Designing a Minibinder Against a DUF1320 Protein

The binder covers a target surface made of two parts: a helical face mixing acidic, small polar and hydrophobic side chains, and a C-terminal stretch ending in tryptophan. The target is a DUF1320 domain-containing protein from Deinococcus cellulosilyticus, and the binder is a helical miniprotein of 91 residues. All structures and binding effects here come from computation, and none has been measured.

Target sequence: MYLSITDLTTKMQKTVLLSKVDDEGTKVLDLTPSTEEDPNPQYDRVMQALEAACELADSHIGMRYPVPLDPCPKVVRDRCLDIAIYELWSRKGISPESADEIVERKYTAAVKWLEQVGEGKAVLPIPNPPAETPTTPSGSPIAVRTAERRGW

Starting binder: GDEEVREEVERLLRKGDLPRAQVIIMQAIRRGRSAELVEYITRQLIRRIVRAGLFRFLAYVVRKLKEVARKRREIREIMERFEREVEEILQ

The two are predicted to dock like this:
């Protein structure tokens, strides 16, 4: 996980966050960690969005880099945050005629950048990066032929 | 429901959006979708990854899906079968 709730609450006004996760209508934002004994649906919705964003990032990055990233570069964390905010926003629908347009543009740019990382067109700013240009996908002619024989 | 998840994954796979398809499958496992659905959509994802020759990504996907399925025995067994099939391909 590359994101914390603090990362989110630093960027997203609490009244806005409440509006995206208060399905129960409590009108009080409560992000106390959920447990089996004391479930917290608002916390769970926030964590689901943060996790989904980080998993999408890892699914792209993992095409070229070992994941999870440790340490996680700031640019990756920031793009995950853009995606997580979009996930929370989209729970209530997105209108192209509102401030939602900025959230959607940040999401689109984040996903496009992640695609470029997975394709080898962008290089992550990490300590000790891969020493060479991106290699071909890790597949041998034998593995492709074996997959065909097994019906893949 | 299960039908909507299946249709969304199939749509993403036709577009070649394999990372998003994987995320949807992970969410389906966490949300308690049927083992039959999960097995089907996972098989479709693996088939597309294999046909694209993305074997590093294949290894990552199988590992991640096993982690997500840890608490659901039937799903965990499905992922273990996929892992064995994938290992045969990678040898």
């Amino acid at each position: 996980m590359y994101l914390s709730i603090t990362d989110l609450t630093t960027k997203m006004q609490k009244t806005v966050l409440l509006s995206k996760v208060d399905d129960e209508g409590t009108k009080v934002l409560d992000l106390t960690p959920s447990t089996e004994e004391d479930p917290n649906p608002q916390y769970d919705r926030v964590m689901q969005a943060l996790e989904a964003a980080c998993e999408l990032a890892d699914s792209h990055i993992g095409m070229r880099y070992p994941v999870p990233l440790d340490p996680c570069p700031k640019v990756v964390r920031d793009r995950c945050l853009d995606i997580a905010i979009y996930e929370l926003w989209s729970r209530k629908g997105i209108s192209p005629e509102s401030a939602d347009e900025i959230v959607e543009r940040k999401y689109t740019a984040a996903v496009k950048w992640l695609e470029q990382v997975g394709e080898g067109k962008a290089v992550l700013p990490i300590p000790n990066p891969p020493a060479e240009t991106p290699t071909t996908p890790s597949g041998s002619p034998i593995a492709v032929r074996t997959a065909e024989r097994r019906g893949w | 429901g299960d039908e909507e998840v299946r249709e969304e994954v199939e749509r993403l796979l036709r577009k070649g959006d394999l990372p998003r398809a994987q995320v949807i499958i992970m969410q389906a496992i966490r949300r308690g979708r049927s083992a039959e659905l999960v097995e089907y959509i996972t098989r479709q994802l693996i088939r597309r990854i294999v046909r694209a020759g993305l074997f590093r990504f294949l290894a990552y996907v199988v590992r991640k899906l096993k982690e997500v399925a840890r608490k659901r025995r039937e799903i965990r067994e499905i992922m273990e079968r996929f892992e064995r099939e994938v290992e045969e391909i990678l040898q």

Each variant is built on and compared with the working design, the best binder so far.

The first variant is V23G/F82L. In the binder's second helix, Val23 rests against target Glu55 and Leu56, while Phe82, in the fifth, meets target Trp152. Predicted binding is weaker, and the complex cannot be modelled reliably. Glycine removes a side chain and tends to destabilize helices, and leucine gives up an aromatic ring, so either could be responsible.

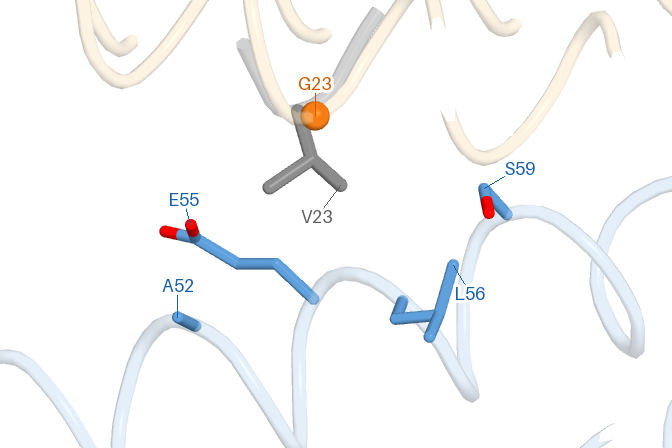
V23G is shown near target Glu55 and Leu56, with the old side chain gray, the new residue orange and target residues blue. These views use one predicted model apiece and draw its polar contacts as dashes; some don't hold up in repeat predictions, and the text doesn't count them.

R20F replaces a second-helix arginine that hydrogen-bonds to target Tyr107. It reduces predicted binding and leaves the binder's placement uncertain. Phenylalanine cannot supply that hydrogen bond, which may account for the loss.

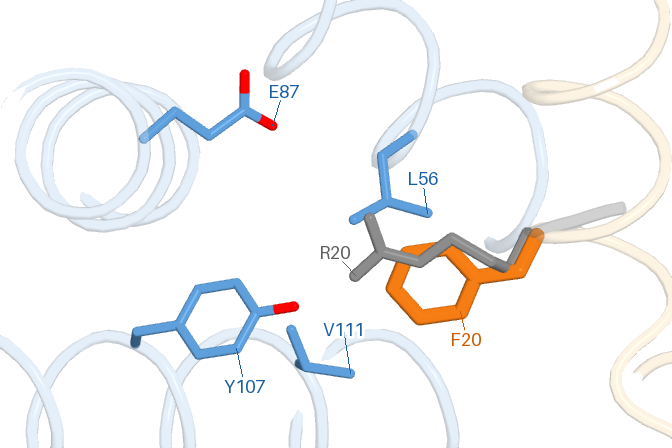
R20F is shown with target Leu56, Glu87 and Tyr107.

P19L alters the neighboring proline, which sits against target Ser59 and His60. Predicted binding is much weaker. No dependable structure emerges, but the compact proline ring may fit where leucine cannot, or help shape the start of the helix.

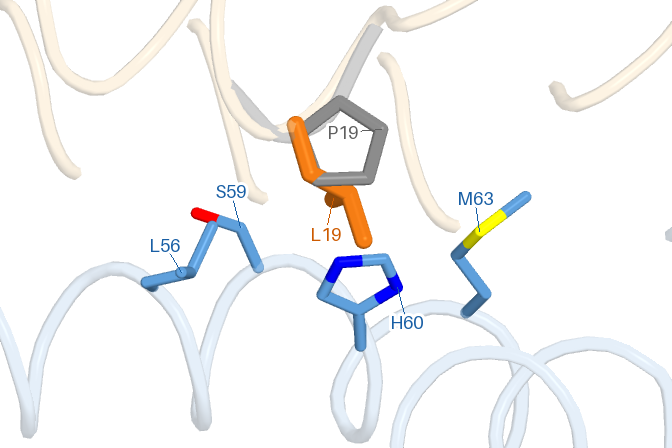
P19L is overlaid on the earlier pose beside target Ser59, His60 and Met63.

In Q27N/E88D, two side chains are shortened. Gln27, in the second helix, grazes target Ala52, and Glu88, in the fifth, forms a salt bridge with target Arg150. Predicted binding is reduced. Without a trustworthy model of the complex, the cause remains unclear.

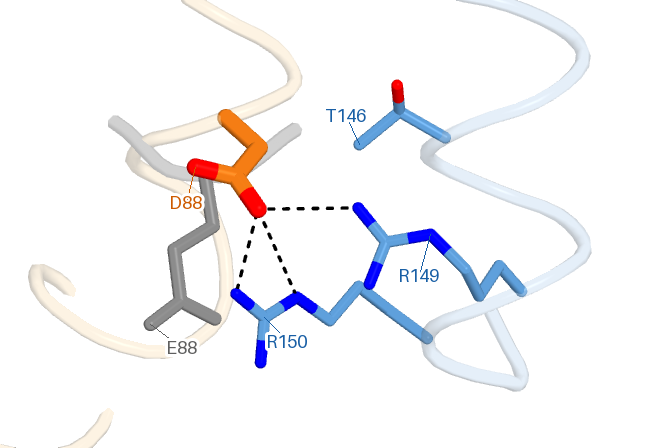
E88D is shown with target Thr146, Arg149 and Arg150.

V50M/E88W changes the same glutamate along with Val50, a third-helix contact of target Trp152. Predicted binding is essentially unchanged, and neither substitution is kept. Met50 reaches target Ala147 as well as Trp152, while Trp88 lies against target Thr146 and Arg150. New packing may offset the lost salt bridge, although contacts also change elsewhere: binder Lys64 pairs with target Glu55, and binder Asp17 approaches the like charge of target Glu115.

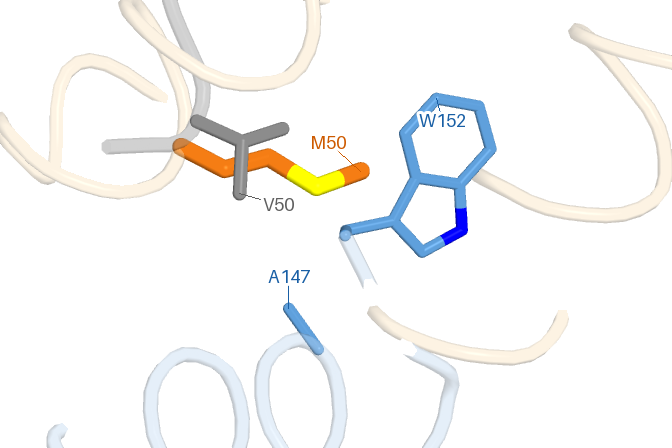
V50M is shown with target Ala147 and Trp152.

P19V/R43K replaces the proline beside target Ser59 and His60, together with a third-helix arginine lying against target Trp152. The result is much weaker predicted binding, with no reliable placement. The earlier P19L result casts suspicion on the proline's removal, though Lys43 may contribute.

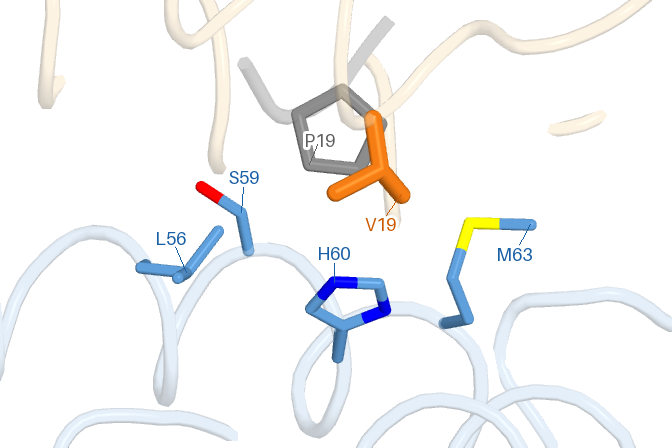
P19V is shown with target Ser59, His60 and Met63.

M26L/R47Y involves both parts of the surface: Met26, in the second helix, contacts target Glu55, and Arg47, in the third, contacts target Trp152. Predicted binding is greatly improved, and this becomes the working design. Both new residues keep the same partners, while binder Gln22 loses its hydrogen bond to target Ser59. Leucine's lower flexibility or tyrosine's aromatic packing could help, but the contacts do not explain so large a gain or reveal which substitution provides it.

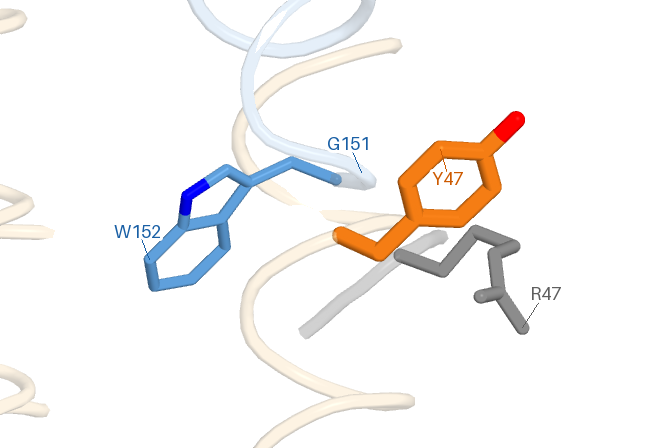
R47Y is shown with target Gly151 and Trp152.

In P19V/R31T, the proline being replaced touches target Ser59, His60 and Met63, while Arg31, farther along the same helix, only brushes target Gln48. Predicted binding is sharply reduced, and the binding arrangement is unresolved. Every variant lacking Pro19 has fared similarly, which points to the proline as the likely common cause.

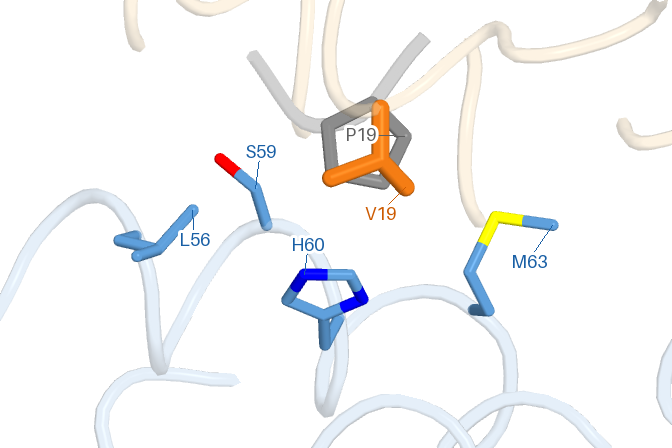
P19V is shown with target Leu56, Ser59, His60 and Met63.

G53T adds a side chain to the loop between the third and fourth helices, where glycine lightly contacts target Pro137, Ser138 and Gly139. Predicted binding is far weaker, with no convincing model of the complex. Threonine may crowd the target loop or resist a backbone conformation that glycine adopts easily.

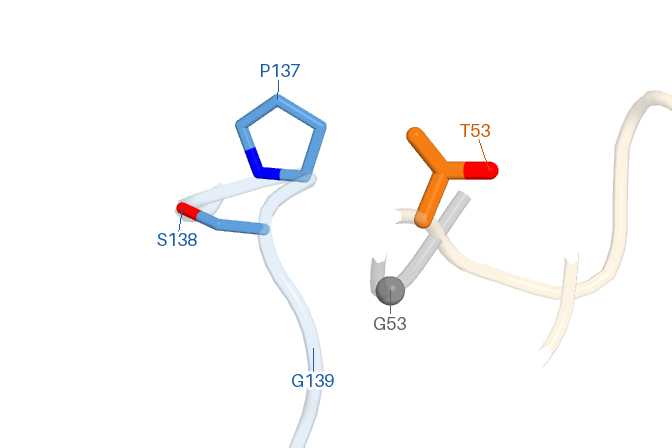
G53T is overlaid on the earlier pose beside target Pro137, Ser138 and Gly139.

Y47F/E88R removes the hydroxyl from the tyrosine against target Trp152 and reverses the charge facing target Arg150. Predicted binding stays about the same, so the working design stands. Neither new residue holds a steady contact, and binder Ile89 loses touch with target Ala143. As with E88W, the salt bridge to Arg150 appears dispensable.

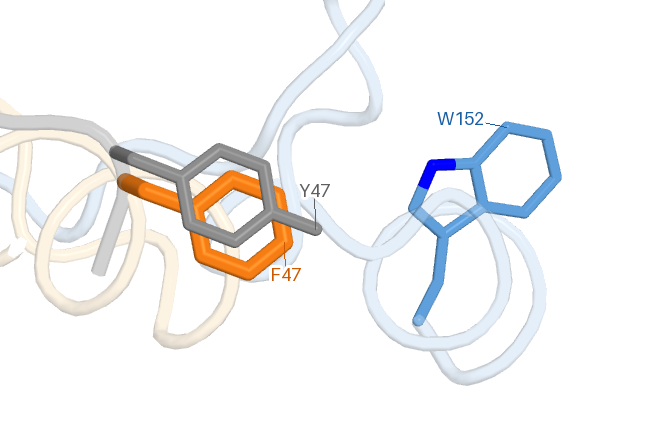
Y47F is shown with target Trp152.

R30K exchanges one positive residue for another in the second helix, where Arg30 forms a salt bridge with target Glu55. There is no appreciable change in predicted binding, and the substitution is not adopted. Lys30 pairs with both Glu51 and Glu55 of the target, suggesting that either positive side chain suits this acidic patch.

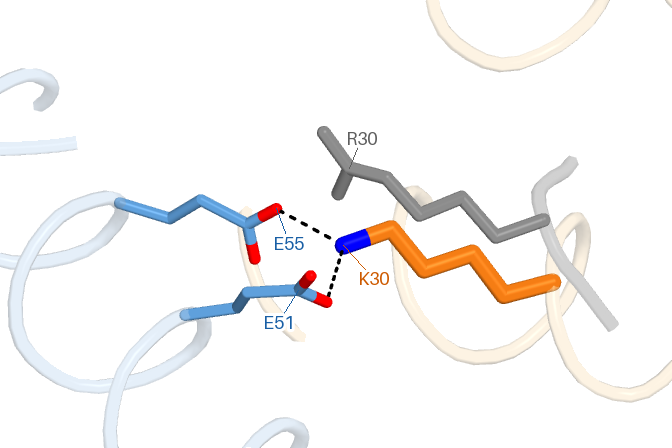
R30K is shown with target Glu51 and Glu55.

R51L replaces a third-helix arginine that skims target Val144. Predicted binding is effectively unchanged, and the variant is set aside. Leucine makes the same marginal contact, so this position probably contributes little.

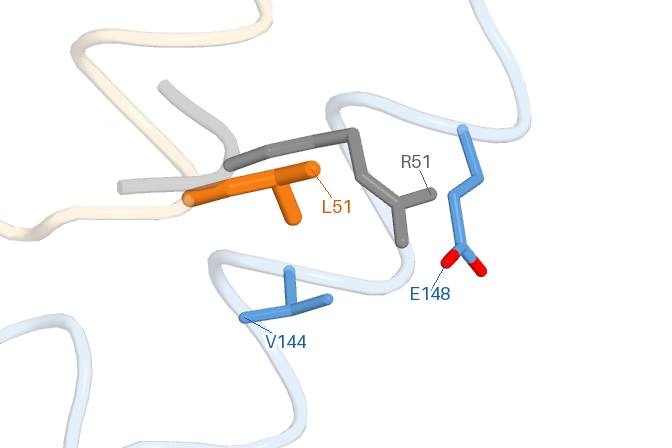
R51L is shown with target Val144 and Glu148.

Q22H changes a second-helix glutamine that now scarcely reaches target Ser59. Predicted binding is stronger, and His22 joins the working design. Histidine restores a hydrogen bond to Ser59, plausibly because its rigid ring holds a polar nitrogen in a suitable position. Here the gain belongs to a single substitution.

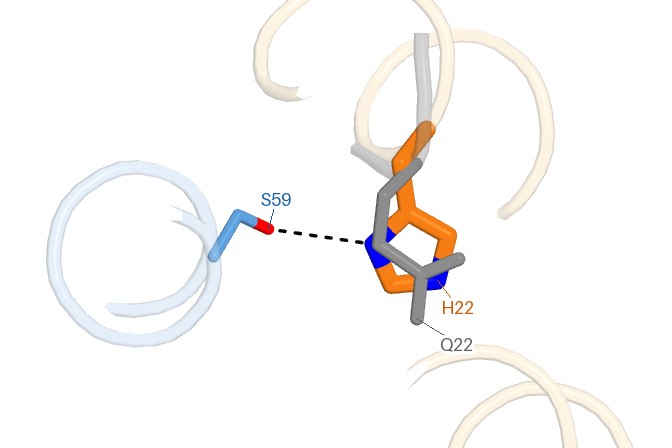
Q22H is shown with target Ser59.

R20L/K64H alters two basic residues. In the working design, Arg20 touches target Leu56, forms a salt bridge with Glu87 and hydrogen-bonds to Tyr107, while Lys64, in the binder's fourth helix, lies against target Glu55. Predicted binding is reduced. Leu20 retains only the Leu56 contact, and His64 hardly reaches Glu55. Together with R20F, this suggests that hydrophobic packing cannot replace arginine's polar interactions, although His64 may share the blame.

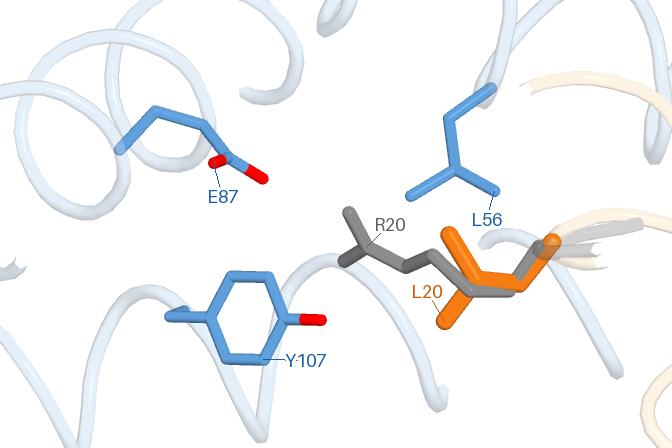
R20L is shown with target Leu56, Glu87 and Tyr107.

R30M puts a neutral side chain in place of the arginine paired with target Glu55. Predicted binding becomes much weaker. Methionine finds no stable contact, and since lysine is tolerated here, positive charge is probably what matters.

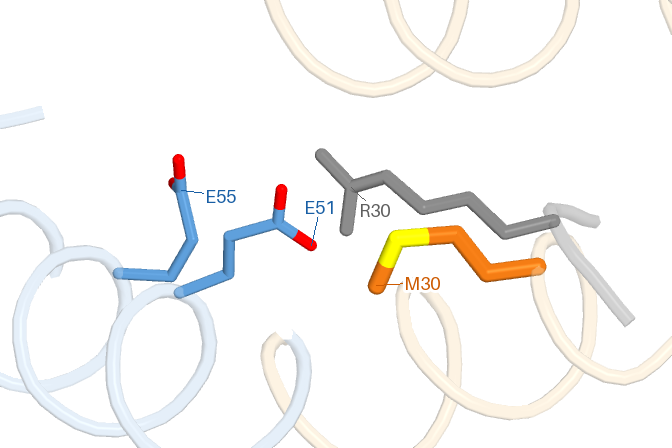
R30M is shown with target Glu51 and Glu55.

R30K/F57Y revisits the arginine facing target Glu55 and adds a hydroxyl to Phe57, a fourth-helix residue resting on target Ser59 and Met63. The pair improves predicted binding, and both are carried forward. Lys30 again bridges to target Glu51 and Glu55. Tyr57 nestles against target Ser59, Gly62 and Met63, hydrogen-bonding to the serine's backbone and side chain. Because R30K alone made little difference in an earlier design, the tyrosine is the likelier source of the gain.

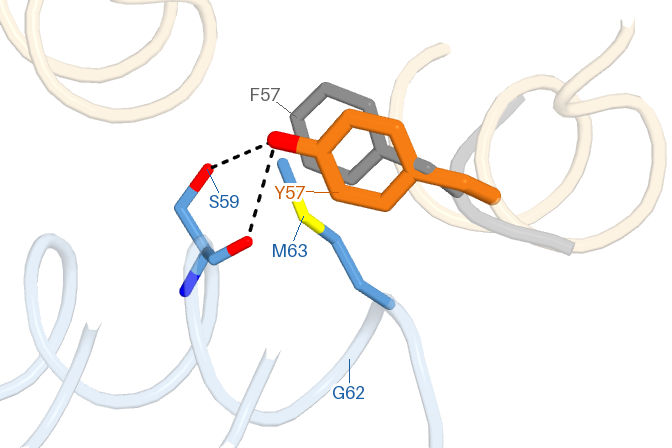
F57Y is shown with target Ser59, Gly62 and Met63.

R56N/Y60F also lies in the fourth helix, where Arg56 grazes target Ser138 and Tyr60 contacts target Asp58 and Val67. Predicted binding is weaker. Asn56 only brushes target Pro134, while Phe60 keeps the tyrosine's partners and adds Ser59. Binder Tyr57 loses its hydrogen bond to that serine's side chain, so the cost may come from disturbing a neighbor.

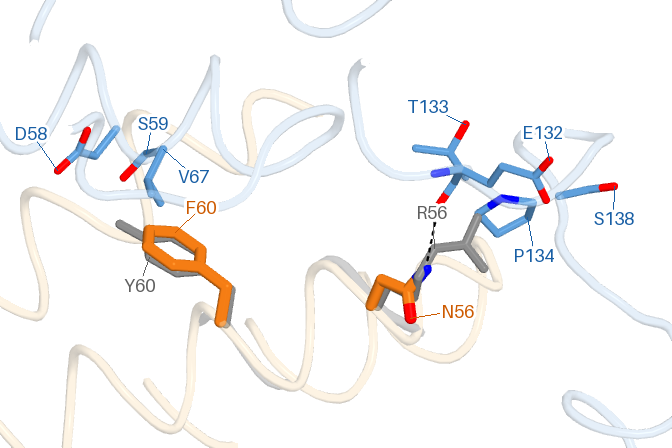
Y60F and R56N are shown with target Asp58, Ser59, Val67, Pro134 and Ser138.

L26I/I46Q changes the leucine against target Glu55 and a third-helix isoleucine against target Trp152. Predicted binding is roughly unchanged, and the working design is retained. Ile26 still meets Glu55, but Gln46 has no steady partner. The binder shifts, separating its Val23, Arg43 and Phe55 from target Glu55, Trp152 and Val144, respectively. The contacts do not explain why these losses cost so little.

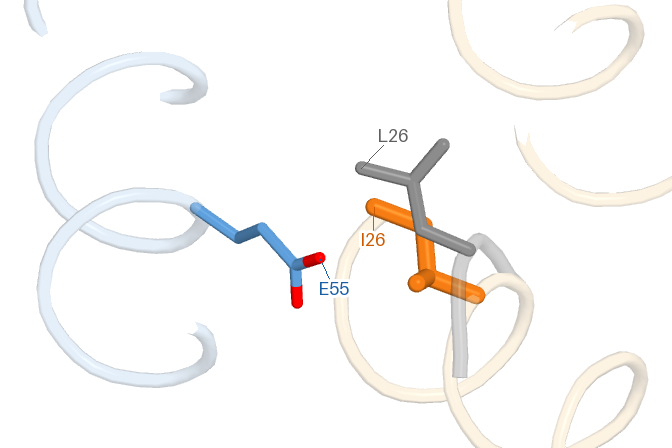
L26I is shown with target Glu55.

The best design overall carries Q22H/M26L/R30K/R47Y/F57Y. Its predicted binding is much stronger than that of the starting binder, and its interface is modelled with confidence.

Final binder: GDEEVREEVERLLRKGDLPRAHVIILQAIKRGRSAELVEYITRQLIYRIVRAGLFRYLAYVVRKLKEVARKRREIREIMERFEREVEEILQ

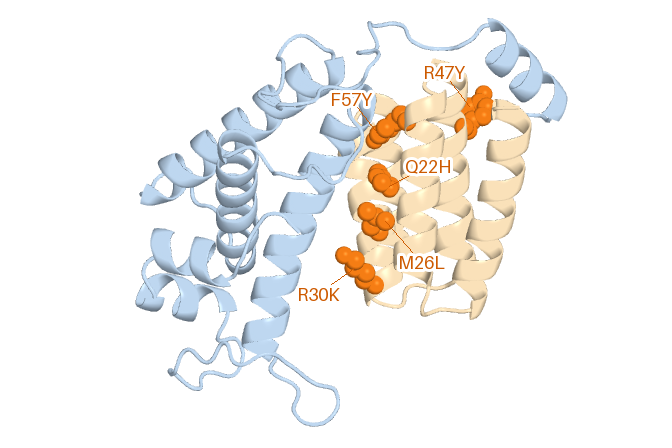
The final complex is shown with the target pale blue, the binder pale orange and the substituted side chains as orange spheres.

On this target's helical face, the predictions favor a binder with proline at 19, arginine at 20 and a positive side chain at 30, opposite target Glu51 and Glu55. They also favor hydrogen bonds from His22 and Tyr57 to target Ser59, flanked by packing from binder Val23, Leu26 and Tyr60.

Along the target's C-terminal stretch, they favor glycine at binder position 53, whose backbone hydrogen-bonds to target Gly139 in the final model. Binder Phe55 and Ile89 cover small hydrophobic residues nearby, while Ile46, Tyr47, Val50 and Phe82 give target Trp152 a largely nonpolar surface to rest on. Leu26 and Tyr47 are supported only as a pair, and positions 51 and 88 appear more forgiving. The predictions argue most strongly against replacing Pro19, putting a branched side chain at 53 or removing the positive charge at 30.